Researcher: The target is a DUF305 family protein from Oxalobacteraceae.

Target sequence: MHHGMAASPAATKPAPAPAPFVASSDRSFARLMDDAMAAMDAGMQAAPMNGDPGHDFVTMMLPHHQGAIDMAKAILLNNQDPELRNLALGIIAEQQNEINVMHAWLARHHDTKEKK

Starting minibinder sequence: MSEEERQAEATLNVLAEVARELGIKTLEELKELFEEAIENTGFEEYYEYMEEFIEMYIKYLEEEE

Co-folded model of the target and the binder:
Amino acid sequence: MHHGMAASPAATKPAPAPAPFVASSDRSFARLMDDAMAAMDAGMQAAPMNGDPGHDFVTMMLPHHQGAIDMAKAILLNNQDPELRNLALGIIAEQQNEINVMHAWLARHHDTKEKK
Amino acid sequence: MSEEERQAEATLNVLAEVARELGIKTLEELKELFEEAIENTGFEEYYEYMEEFIEMYIKYLEEEE
Repeated sequence: MHHGMAASPAATKPAPAPAPFVASSDRSFARLMDDAMAAMDAGMQAAPMNGDPGHDFVTMMLPHHQGAIDMAKAILLNNQDPELRNLALGIIAEQQNEINVMHAWLARHHDTKEKK
Repeated sequence: MSEEERQAEATLNVLAEVARELGIKTLEELKELFEEAIENTGFEEYYEYMEEFIEMYIKYLEEEE
């Protein structure tokens, strides 16, 4: 909530939050790559960890995969090479599907006690 | 709504976002983009979901704009 500030309040400013990734043709490739890295780093820092390897693998891999997708979007918006376009589209589809699978796995194992 | 259907829809929505930013509006361009993206996954069933998704998406675009 950064737009609620009135003129000259005496409150101290918090550190700015990392910018979210926005796939926009109005942003430079360098800015998109920086935004993708920042969003990935924030997601990995915030990833919940409970000591179960399956859970901890998934919660860490979700932001990692999103970062790869964001970078693939960045190159698609800024490059016309057909080989890189094919690669980037493949990355998006494959890794988004893996994100979907990981979310489904978490939903099934969120209410399940560890037994095996 | 099956888990496979939901997974396919989630992926196709991301591709639609990309298509919108690229200015892609025709059936032929959308089909080419989506098929290119899915081709590398080996998920043959996604092609059927993709066709239905593209038809609804184009119908949505024609009705909204």

Modeller: All structures and binding outcomes here are computational predictions, not measurements.

Researcher: Does changing the binder by Val14Leu improve, impair or maintain binding?

Modeller: It is predicted to impair binding, so the starting design remains the baseline. Val14, in the binder's first helix, rests against the target's Gln96. With leucine there is no reliable model of the complex, and so no new contacts to read. Both residues are hydrophobic, which suggests that leucine's extra length or different branching fits poorly.

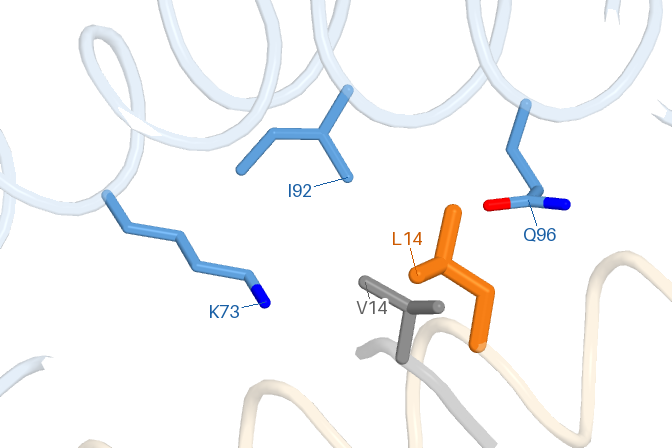
Val14Leu is shown with the old side chain in gray, the new one in orange, and target Lys73, Ile92 and Gln96 in blue. Only one of the repeated predictions is pictured each time, with dashes for its possible hydrogen bonds; the discussion ignores those that don't recur across predictions.

Researcher: Is Ile38Gln deleterious to binding of the target?

Modeller: Yes, it is predicted to be deleterious, and isoleucine stays. Ile38, in the binder's second helix, only grazes target Ala93, yet the glutamine variant cannot be placed on the target with confidence. So faint a contact hardly explains that. Perhaps isoleucine supports the binder's own fold better than a polar amide does.

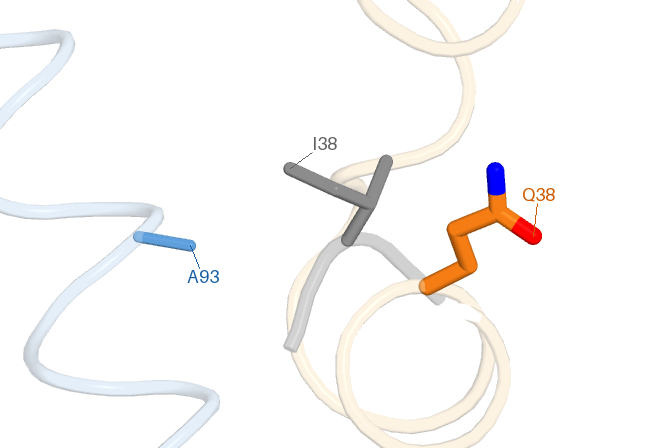
Ile38Gln is shown near target Ala93, with the variant laid onto the earlier design's pose.

Researcher: Is Thr11Val+Glu21Leu a gain or a loss for binding?

Modeller: A predicted gain, and the pair enters the baseline. Both sit in the first helix. Thr11 lies against target Ala93 and Gln96 and hydrogen-bonds to Asn100. Valine, similar in shape but nonpolar, gives up that bond, keeps the packing and adds target Asn97. At position 21, leucine retains glutamate's contact with target Ala23 but loses its hydrogen bonds to Ser25. Binder Val18 and Leu22 also lose touch with target Lys73 and Leu77, respectively.

Nonpolar side chains cost less to withdraw from water, which may outweigh the lost bonds, but neither change can be credited separately.

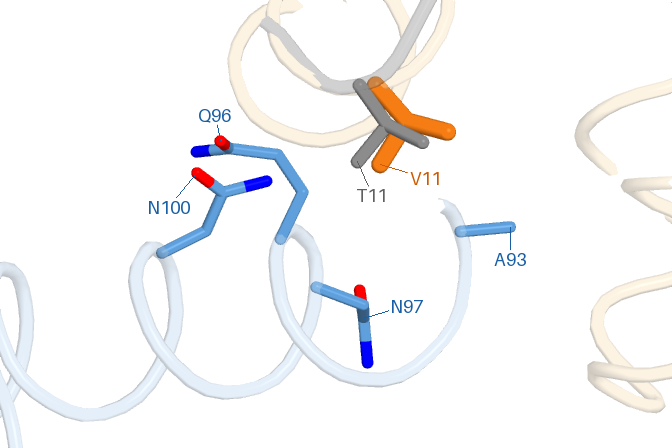
Thr11Val is shown with target Ala93, Gln96, Asn97 and Asn100.

Researcher: Is Glu3Leu bad news for binding?

Modeller: Neither good nor bad in the prediction, so the baseline keeps Glu3. This glutamate, near the start of the first helix, just brushes target Ala104. Leucine settles against that alanine more fully, but a little extra hydrophobic contact at the edge of the interface seems to count for little.

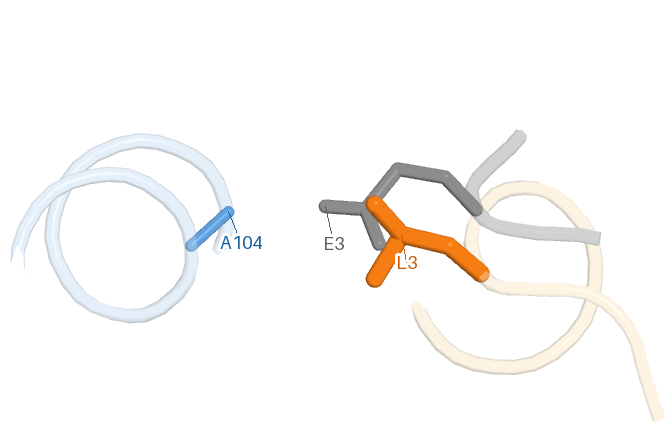
Glu3Leu is shown beside target Ala104.

Researcher: Does Gln7Asn bring about stronger binding than the baseline's?

Modeller: No, predicted binding roughly matches it, and the change is not adopted in this round. Gln7, in the first helix, lies against target Asn100 and forms a backbone hydrogen bond with it. Asparagine, an amide one carbon shorter, preserves both interactions, which probably explains the similar result.

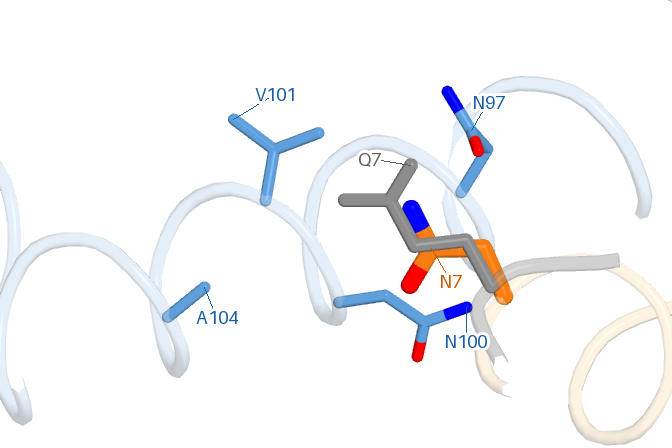
Gln7Asn is shown with target Asn97, Asn100, Val101 and Ala104.

Researcher: Would you expect Thr41Ala to improve, impair or maintain binding?

Modeller: It is expected to improve binding, and Ala41 joins the baseline. At this second-helix position, both threonine and alanine sit against target Ala93 and Glu94. The differences lie elsewhere: binder Leu22 regains target Leu77, binder Phe43 reaches target Ala93, and binder Asn40 trades its hydrogen bond to target Asn86 for packing. Binder Gln7 loses its packing against target Asn100. Alanine is smaller and favors a helix, so it may let the two surfaces settle together more comfortably.

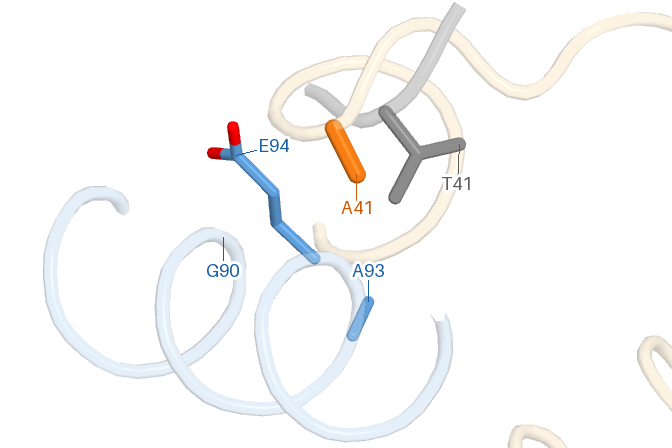
Thr41Ala is shown with target Gly90, Ala93 and Glu94.

Researcher: Is Val14Tyr deleterious to binding?

Modeller: Yes, severely so in the prediction, and valine stays. In the baseline, Val14 nestles against target Ile92 and Gln96, whereas tyrosine yields no dependable bound arrangement. Since leucine also fares worse here, the likely reading is a tight space that accepts valine but has no room for a large aromatic ring.

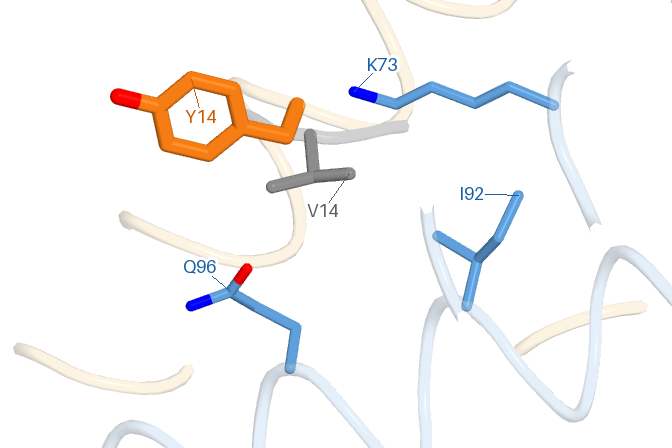
Val14Tyr is shown with target Lys73, Ile92 and Gln96, with the variant laid onto the earlier design's pose.

Researcher: In your view, is Leu22Phe a gain or a loss?

Modeller: A loss for modelled binding, so Leu22 is retained. This first-helix leucine touches both Leu76 and Leu77 of the target, while phenylalanine touches only Leu76. The ring is hydrophobic too, but its flat, rigid shape seems to fit this patch less well than a branched aliphatic chain.

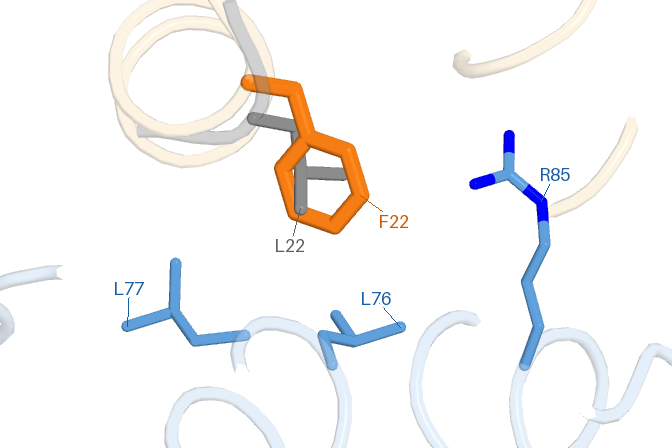
Leu22Phe is shown with target Leu76, Leu77 and Arg85.

Researcher: Does Glu17Ala spell bad news for the binder?

Modeller: Yes, very bad news for predicted binding, and the baseline stands. Glu17, in the first helix, forms a salt bridge with target Lys73. Alanine has neither the charge nor the reach for that, and the variant finds no convincing position on the target. The charge pair plausibly helps hold this helix in register.

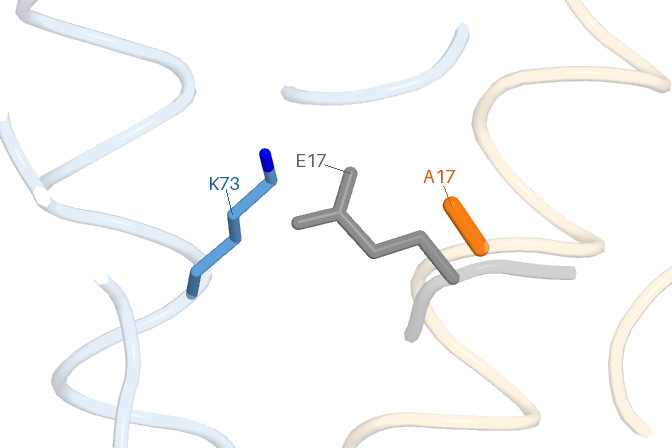
Glu17Ala is shown beside target Lys73.

Researcher: Does Tyr46His give stronger binding than the baseline?

Modeller: No, computed binding weakens, so tyrosine remains. From the binder's third helix, Tyr46 hydrogen-bonds to target Asn97. Histidine makes no lasting contact with the target, and binder Val14 also loses target Ile92. Histidine can form hydrogen bonds, but it is probably too short to span the gap that tyrosine crosses.

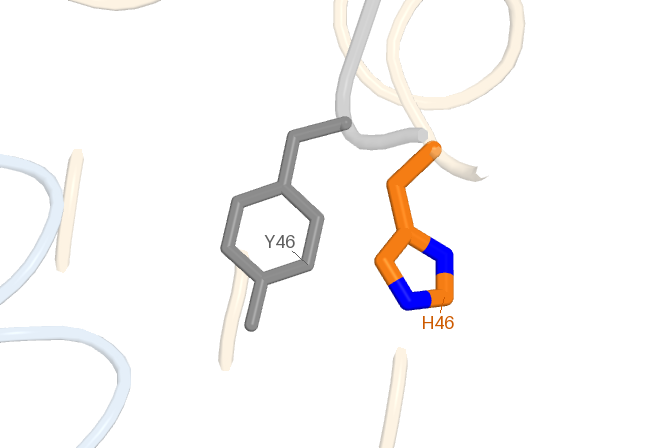
Tyr46His is shown with the old binder laid onto the new pose and no target residue close enough to be drawn.

Researcher: Estimate whether Glu3Asp improves, impairs or maintains binding.

Modeller: It is predicted to maintain binding, and the baseline is unchanged. Glu3 only skims target Ala104, and the shorter aspartate keeps the negative charge but has no consistent partner on the target. Together with the leucine result, this suggests a tolerant position.

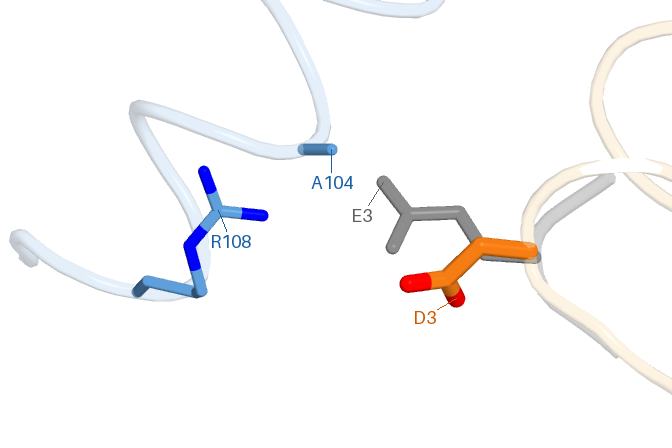
Glu3Asp is shown with target Ala104 and Arg108.

Researcher: Is Gln7Asn+Leu22Ser deleterious to binding?

Modeller: Yes, it is predicted to be strongly deleterious, and the pair is dropped. In the baseline, Gln7 has its backbone hydrogen bond with target Asn100, and Leu22 covers target Leu76 and Leu77. The variant gives no trustworthy complex to compare. Because Gln7Asn alone is neutral on an earlier baseline, suspicion falls on serine, which is small and polar where the target offers hydrophobic side chains. That remains an inference, as this round changes both positions.

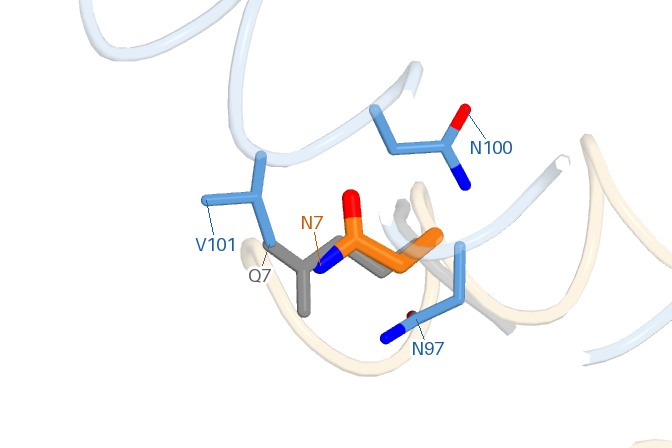
The Gln7Asn change of this pair is shown with target Asn97, Asn100 and Val101.

Researcher: Does Asn40Ala come out as a gain or a loss?

Modeller: A gain in predicted binding, and it is carried forward. Asn40, in the second helix, leans on target Asn86, while alanine makes only glancing contact with target Asn86, Gly90 and Glu94. The contacts alone do not explain the gain. Alanine may steady the helix, or spare the cost of partly burying an amide that no longer hydrogen-bonds to the target.

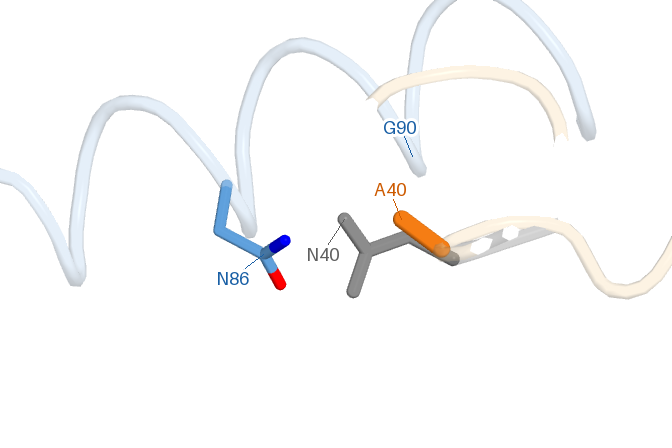
Asn40Ala is shown with target Asn86 and Gly90.

Researcher: Is Phe43Leu bad news for binding?

Modeller: No, the prediction is good news, and Leu43 enters the baseline. Phe43, in the loop between the second and third helices, contacts target Ala93, Glu94 and Asn97. Leucine keeps Ala93 and Asn97 and lets go of Glu94. Meanwhile, binder Val18 comes against target Ile92, and binder Tyr46 adds packing against target Asn97. The smaller side chain may stay hydrophobic enough for this spot while letting other residues draw closer.

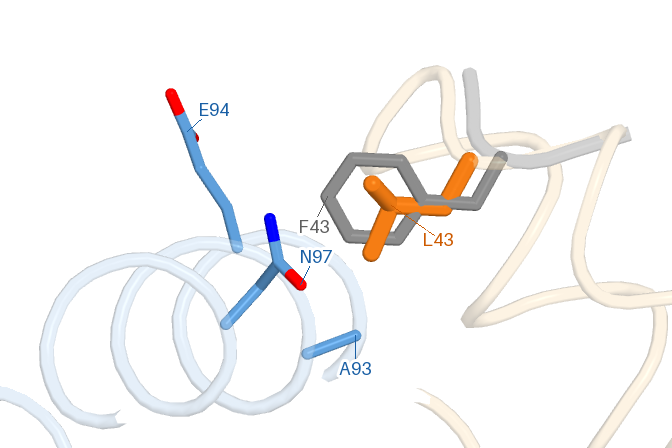
Phe43Leu is shown with target Ala93, Glu94 and Asn97.

Researcher: Does Ala40Asp lead to stronger binding than the baseline?

Modeller: No, binding is predicted to weaken, so alanine stays. Ala40 lightly touches target Asn86 and Gly90, and aspartate presses more closely on Gly90. Binder Glu36 gains contact with target Asn86, while binder Val18 loses target Ile92. Aspartate and asparagine both fare worse than alanine here, perhaps because both are polar and less suited to a helix. Closer contact need not be favorable contact.

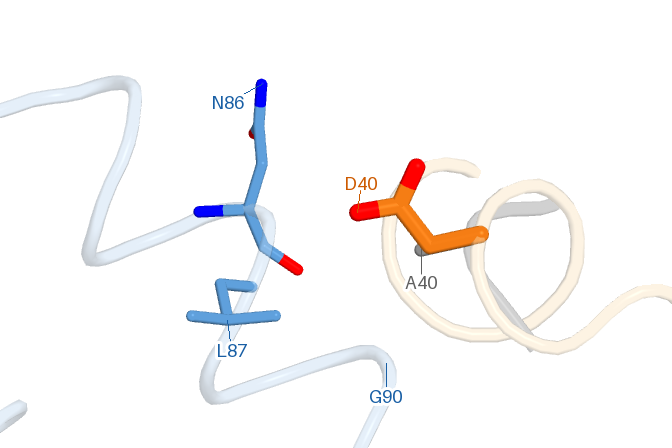
Ala40Asp is shown with target Asn86, Leu87 and Gly90.

Researcher: Is Gln7Asn+Phe53Ala likely to improve, impair or maintain binding?

Modeller: It is predicted to improve binding, and both changes are kept. Asn7 stays against target Asn100 but lacks the backbone hydrogen bond that Gln7 makes. Position 53, in the third helix, has no persistent contact with the target as either phenylalanine or alanine. Binder Val18 shifts from target Ile92 to Lys73.

These contacts do not readily account for the gain. The earlier neutral result for Gln7Asn hints that removing the ring matters, perhaps by adjusting how the binder's helices sit together, but Phe53Ala never appears alone.

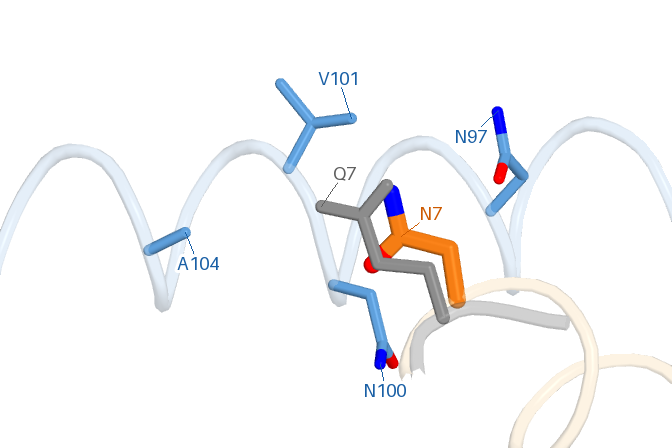
The Gln7Asn change of this pair is shown with target Asn97, Asn100, Val101 and Ala104.

Researcher: Which design is best overall?

Modeller: The one carrying Gln7Asn+Thr11Val+Glu21Leu+Asn40Ala+Thr41Ala+Phe43Leu+Phe53Ala. It is predicted to bind far better than the starting design, and its interface is modelled with confidence.

Its sequence is: MSEEERNAEAVLNVLAEVARLLGIKTLEELKELFEEAIEAAGLEEYYEYMEEAIEMYIKYLEEEE

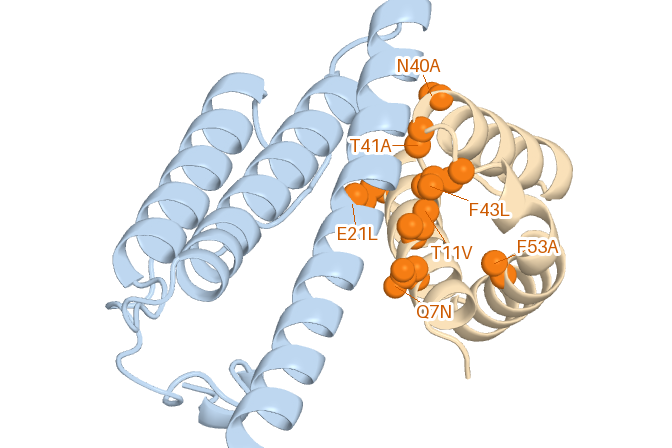
The whole final complex is shown with the target in pale blue, the binder in pale orange, and the side chains that differ from the start as orange spheres.

Researcher: What does this target want from a binder?

Modeller: The predictions favor compact nonpolar side chains along the target helix that runs through Leu89, Ile92, Ala93, Gln96 and Asn97. On the binder, that means valine at 14, alanine at 40 and 41, and leucine at 43. Binder Leu22 suits the hydrophobic patch at target Leu76. Binder Val11 and Leu21 are favored as a pair, as are Asn7 and Ala53.

They also favor keeping polar side chains with enough reach: binder Glu17 for the salt bridge to target Lys73, and binder Tyr46 for the hydrogen bond to target Asn97. Binder Leu33 and Ala37 meet target Leu89, and binder Glu36 pairs with target Arg85, though no round tests those positions. Binder Glu3 pairs with target Arg108 in the final model, but tolerates replacement in earlier baselines.

The predictions disfavor larger residues at binder position 14, phenylalanine or probably serine at 22, glutamine at 38, aspartate or asparagine at 40, and replacements at 17 or 46 that cannot reach their partners on the target.